A binder to this site on an Actinomycetes N-acetyltransferase faces a mixed chemical problem. The surface is formed largely by β-strands, where small hydrophobic side chains and exposed backbone lie among numerous acidic residues. Covering it means displacing water from nonpolar patches without leaving polar groups buried and unpaired.

The target sequence is: MTGMSTGNSEIQVSNNEDESRYTASLDGESAGVAVYERSGDTIVFTHTVVDEDVEGHGVGSTLVRYALDDARTQHLTVVPKCEFVAAFIADHPEYQDLVG

The starting design is a 75-residue minibinder: MREKILEFARRYRDKLPAVRFFEEFTALLRELGFSPSEAALLAIRGMGGSAKMYGESSVSEREFEELVDEAIARQ

Predicted starting complex, target first:
Amino acid sequence: MTGMSTGNSEIQVSNNEDESRYTASLDGESAGVAVYERSGDTIVFTHTVVDEDVEGHGVGSTLVRYALDDARTQHLTVVPKCEFVAAFIADHPEYQDLVG
Amino acid sequence: MREKILEFARRYRDKLPAVRFFEEFTALLRELGFSPSEAALLAIRGMGGSAKMYGESSVSEREFEELVDEAIARQ
Repeated sequence: MTGMSTGNSEIQVSNNEDESRYTASLDGESAGVAVYERSGDTIVFTHTVVDEDVEGHGVGSTLVRYALDDARTQHLTVVPKCEFVAAFIADHPEYQDLVG
Repeated sequence: MREKILEFARRYRDKLPAVRFFEEFTALLRELGFSPSEAALLAIRGMGGSAKMYGESSVSEREFEELVDEAIARQ
């Protein structure tokens, strides 16, 4: 099937370091944020906000997976103070070694 | 500064998608001189009840006004 659009349905995540948050966009509109506090080599995820009208598109899961992969690349210790991030790690054991 | 913060919250809570509210409100708060962490917390506290939030929740309009006054006093 070649008719599926990738650009209009794709979730893009970036780290806005100046604002201390990861931002997920769906179709060019911000749809999720994961707020963190950084201290040395520790990143504390404090809050997650996902727009209700995009539930079912995987915005929250994609956002957190990106953030944890990025934290691993940076060799950071993760403190999942936010329950959304904590639940994601519980369901994805490959990230448990990041938790401080 | 107080009136800009409170007017934004009154005008836009429950009117914008939650993440758009968050990003626009934090941008205003940053322009007013708040740190990234304080701007984020104030934006979260000032959201309406329709957002799916994890961590800390929003507060009532009266409680938000008190938090804003405290945050300004810390400036």

All structures and binding effects described here are inferred by computation, not observed.

## Variant 1: D14N

The predicted outcome of D14N is a complex of essentially unchanged stability. Neither aspartate nor asparagine at this helix 1 position keeps contact with the target. Binder A40 gains packing against target V35, to no evident benefit, and the starting design remains the running best.

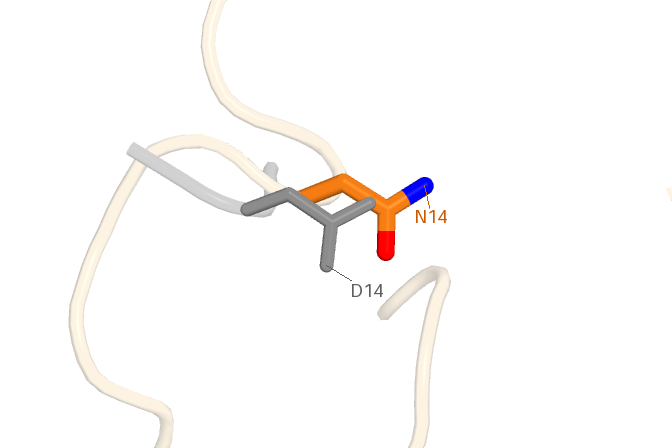
D14N, with the old side chain gray and the new one orange; target residues, blue in the close-ups, are too distant to appear here. These views use one predicted model apiece and draw its polar contacts as dashes; the description keeps to bonds found in a majority of the models.

## Variant 2: E56R

The E56R variant is expected to bind about as well as the running best. The loop glutamate both rests against target H47 and hydrogen-bonds to it, whereas arginine keeps only the packing. A positive charge near an acidic surface may offset the lost bond. The change is not kept.

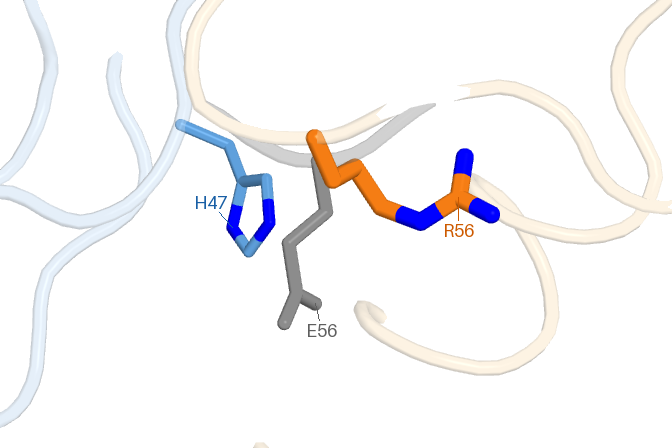
E56R beside target H47.

## Variant 3: E23L, M47V and E56Y

Carrying E23L, M47V and E56Y, the binder is predicted to bind far worse than the running best. In helix 2, L23 trades a hydrogen bond to target S30 for contact with target V33. In the loops, the shorter V47 loses methionine's hold on target V49, and Y56 meets target H47 without a hydrogen bond. Any of these losses could contribute, and all three changes are discarded.

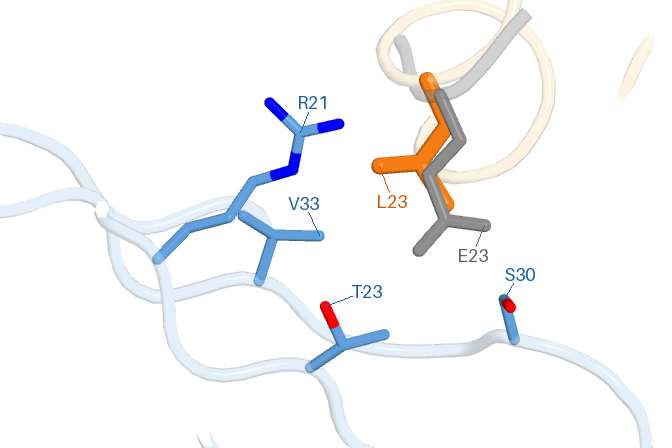
E23L among target R21, T23, S30 and V33.

## Variant 4: S50Y

S50Y leaves the modelled complex about as stable as before. The loop serine only grazes target E52, and tyrosine finds no lasting partner for its ring. Serine stays.

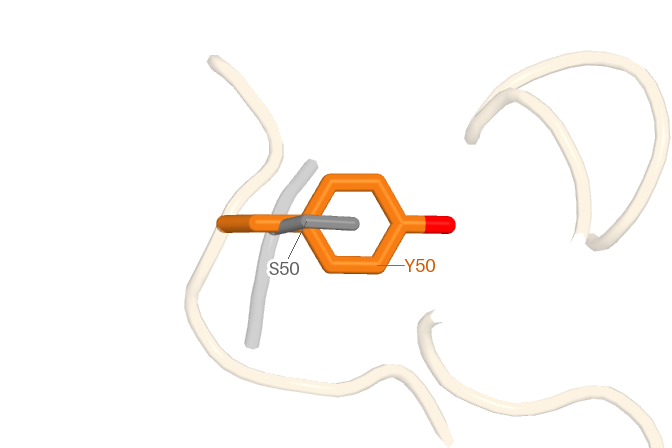
S50Y, with no target residue near enough to be drawn.

## Variant 5: G55L

For the G55L variant, the prediction is weaker binding. The backbone of this loop glycine hydrogen-bonds to target E83; leucine instead leans on target H47. The backbone bonds from binder K52 and Y54 to target V50 and T48 also disappear, as does the bond from binder T26 to target R21. Such scattered losses suggest that the added bulk shifts the whole binder, and glycine is retained.

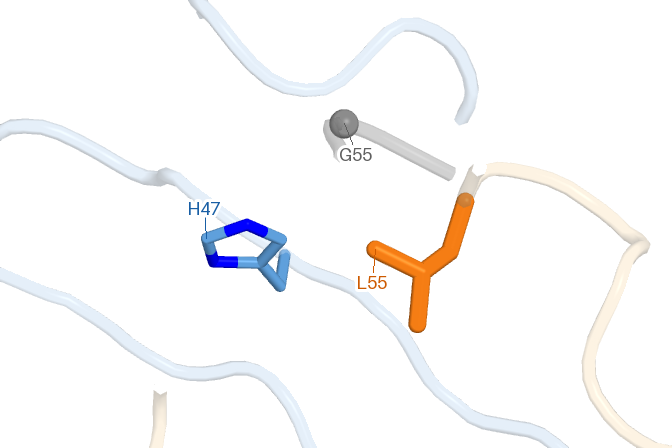
G55L near target H47, with the old binder laid onto the new pose.

## Variant 6: P36I

With P36I, the binder is expected to bind worse than the running best. Both residues lie against target E19 from helix 3, but binder M47 loses its contact with target V49. Proline's constrained backbone may help position the helix and the loop beyond it. The change is dropped.

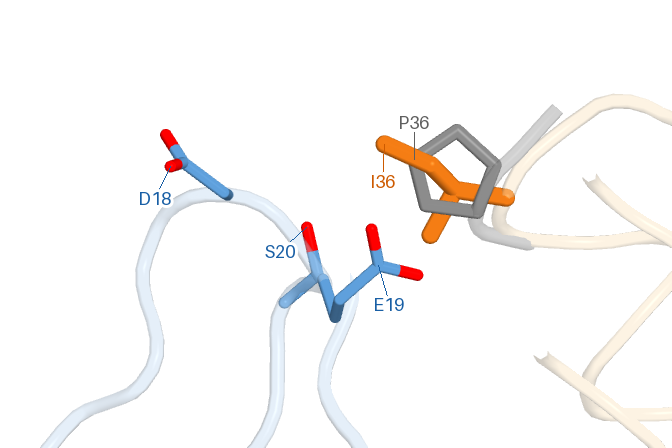
P36I beside target D18, E19 and S20.

## Variant 7: K52M

The computed outcome of K52M is little change in stability. Methionine preserves the binder strand's backbone hydrogen bond with target V50 but gives up the salt bridge to target E55. That ion pair apparently adds little, as is common where water competes for the charges. Lysine remains.

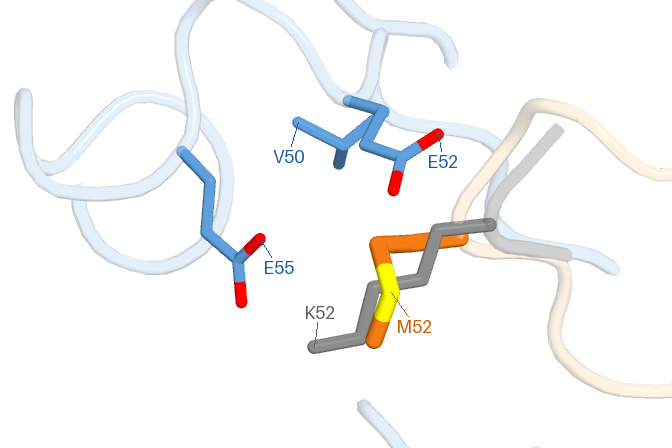
K52M with target V50, E52 and E55.

## Variant 8: M53I

The M53I variant is predicted to bind better. Contacts do not explain the gain, since methionine packs against target V49 while isoleucine only brushes target T48 and V49. Because β-branched residues favor extended backbones, isoleucine may steady the binder strand. This variant becomes the running best.

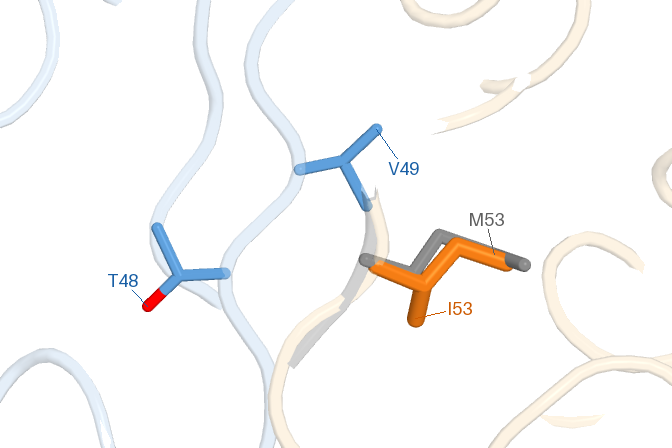
M53I next to target T48 and V49.

## Variant 9: A40S

Carrying A40S, the binder is computed to bind better than the running best. Alanine in helix 3 lies just within reach of target V35, and serine adds a similarly faint contact with target E19. A small hydroxyl may suit this partly polar setting, although no specific bond accounts for the gain. A40S is carried forward with M53I.

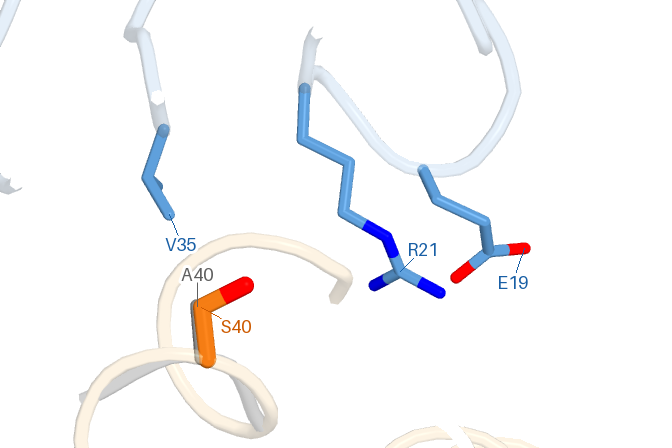
A40S with target E19, R21 and V35.

## Variant 10: A18P

A18P has no appreciable effect on the predicted stability of the complex. Proline, which lacks an amide hydrogen, loses alanine's backbone bond to target D51 and only skims target V49 and D51. The backbone bond between binder K52 and target V50 also goes. Greater rigidity at the start of helix 2 may compensate, and the running best stands.

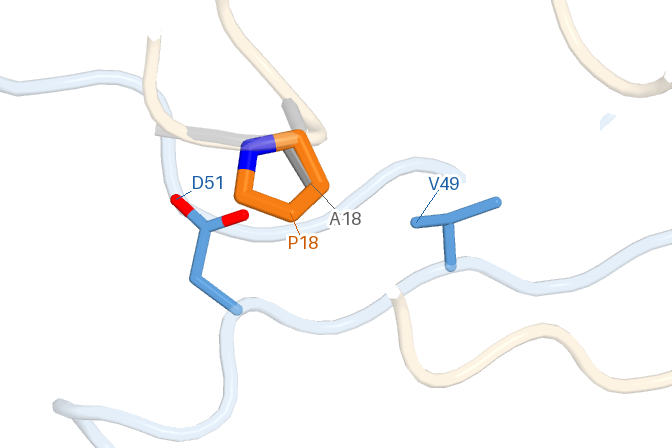
A18P near target V49 and D51.

## Variant 11: E23W, S40V and A51E

The variant combining E23W, S40V and A51E is expected to bind far worse. It cannot be placed reliably on the target, so its new contacts are unknown. Tryptophan replaces the hydrogen-bond partner of target S30, valine adds bulk near target V35, and the strand glutamate brings negative charge toward target E52. Crowding and repulsion are plausible, but no single change can be blamed, and none is kept.

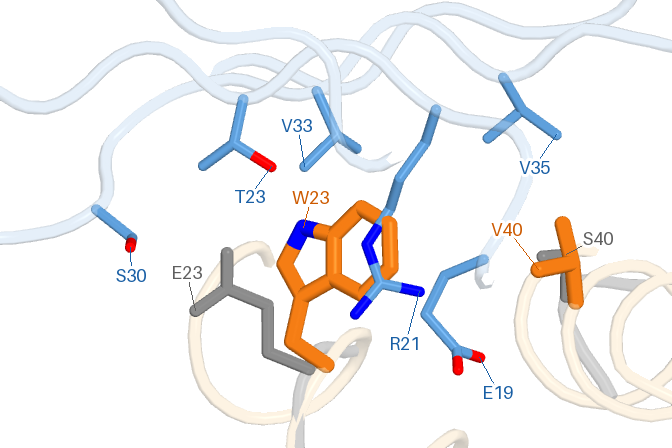
E23W and S40V laid onto the earlier design's pose, with target E19, R21, T23, S30, V33 and V35.

## Variant 12: P17K, A18P and S50G

With P17K, A18P and S50G, the binder is predicted to bind better than the running best. Where loop residue P17 scarcely reaches target D51, lysine forms salt bridges with target E29 and D53. G50 turns a glancing contact with target E52 into a hydrogen bond between backbones, perhaps through glycine's conformational freedom. P18 again forfeits the bond to target D51, while binder S40 settles against target V35.

Since A18P alone is neutral, the other changes are likelier sources of the gain, though neither is isolated. All three enter the running best.

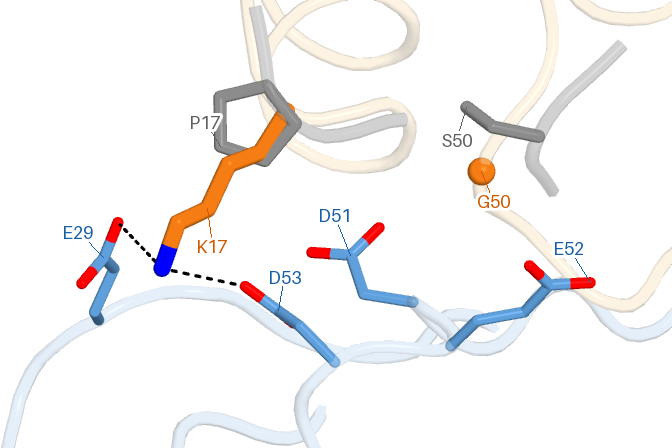
P17K and S50G with target E29, D51, E52 and D53.

## Variant 13: Y54L

The modelled outcome of Y54L is a greatly destabilized complex. The strand tyrosine spans target T48, E83 and F84; leucine keeps the backbone bond to T48, but its side chain reaches only F84. Binder G55 and E56 also lose hydrogen bonds to target E83 and H47, respectively. The broad ring probably both covers this patch and positions the following loop, and tyrosine is retained.

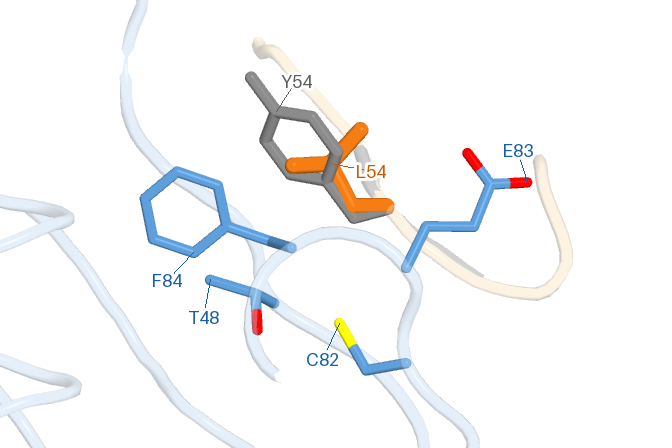
Y54L with target T48, C82, E83 and F84.

## Variant 14: G55N

For the G55N variant, computed binding is weaker. Asparagine hydrogen-bonds to the backbone of target K81 and E83 and touches target C82, yet binder E56 loses a backbone bond that it makes to target H47 in the running best. As with leucine here, a side chain appears to cost more in backbone geometry than its contacts repay. The change is discarded.

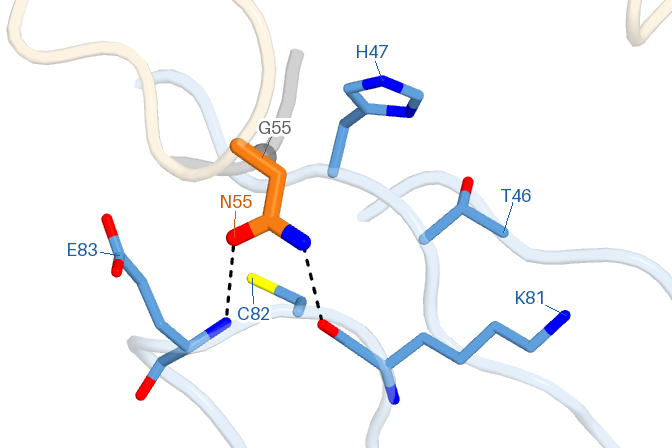
G55N among target T46, H47, K81, C82 and E83.

## Variant 15: A51T, Y54N and E56R

Carrying A51T, Y54N and E56R, the binder is expected to bind worse than the running best. None of the new strand and loop residues holds a steady contact, so the interactions of Y54 with target T48, E83 and F84, and of E56 with target H47, vanish. Binder S40, I44 and G50 lose contacts with target V35, V49 and E52, respectively, although binder K17 gains one with target D51. The Y54L result makes loss of the ring a likely but unproven cause. The set is not kept.

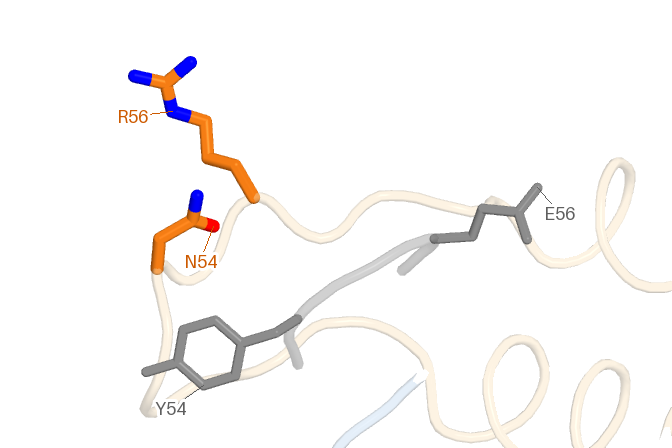
Y54N and E56R, with the old binder laid onto the new pose and no target residue close enough to show.

## Variant 16: Y54W

Y54W leaves the predicted stability of the complex about the same. Tryptophan preserves the backbone bond to target T48 and the packing against target T48, E83 and F84, and additionally reaches target V50. Either aromatic ring seems sufficient for this patch, and tyrosine stays.

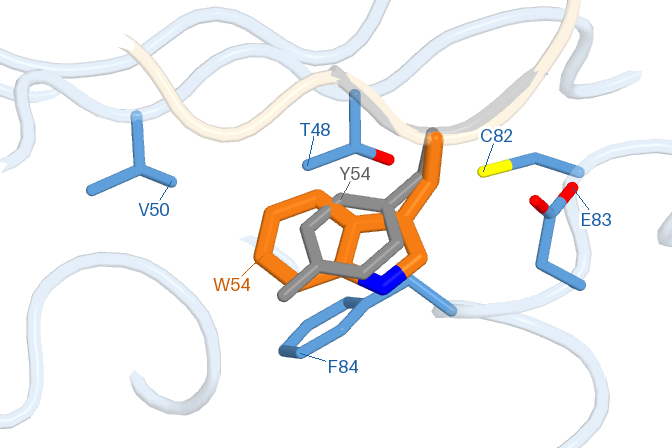
Y54W with target T48, V50, C82, E83 and F84.

## The final design and what the site favors

The best design overall is variant 12, which carries P17K, A18P, A40S, S50G and M53I. Its interface is modelled with confidence, and it is predicted to bind far better than the starting design.

Its sequence is: MREKILEFARRYRDKLKPVRFFEEFTALLRELGFSPSEASLLAIRGMGGGAKIYGESSVSEREFEELVDEAIARQ

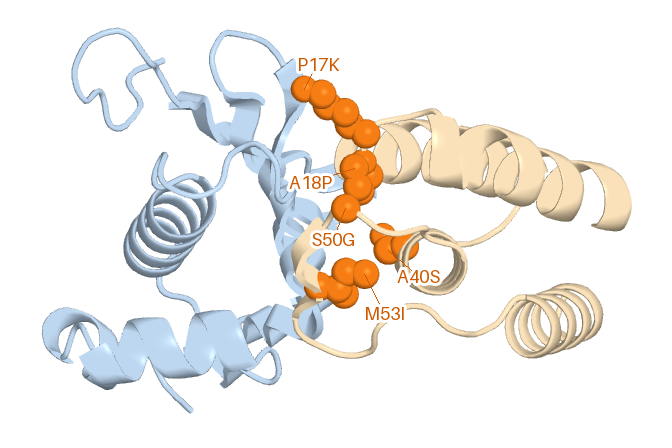
The final complex, with the target pale blue, the binder pale orange and the side chains that differ from the start as orange spheres.

The predictions favor a binder that pairs its backbone with the target's, joining binder positions 50, 52 and 54 to target E52, V50 and T48. This segment does best with a large aromatic residue at 54, glycine at 55 and β-branched isoleucine at 53. Glycine at 50 and a lysine at 17, facing target E29 and D53, are favored as part of a set with proline at 18.

The helices supply the rest of the interface. Hydrophobic binder residues V19, F22 and I44 cover the target strands, and binder R30 pairs with target E19, though none of these is varied. In helix 3, the predictions prefer proline at 36 and a small, polar serine at 40.

Charge appears less important at binder positions 14, 52 and 56. The changes to avoid are a side chain at 55, a smaller nonaromatic residue at 54 and isoleucine at 36. Hydrophobic replacements for binder E23, a shorter side chain at 47 and an acid at 51 are also suspect, but the evidence against them comes only from combined changes.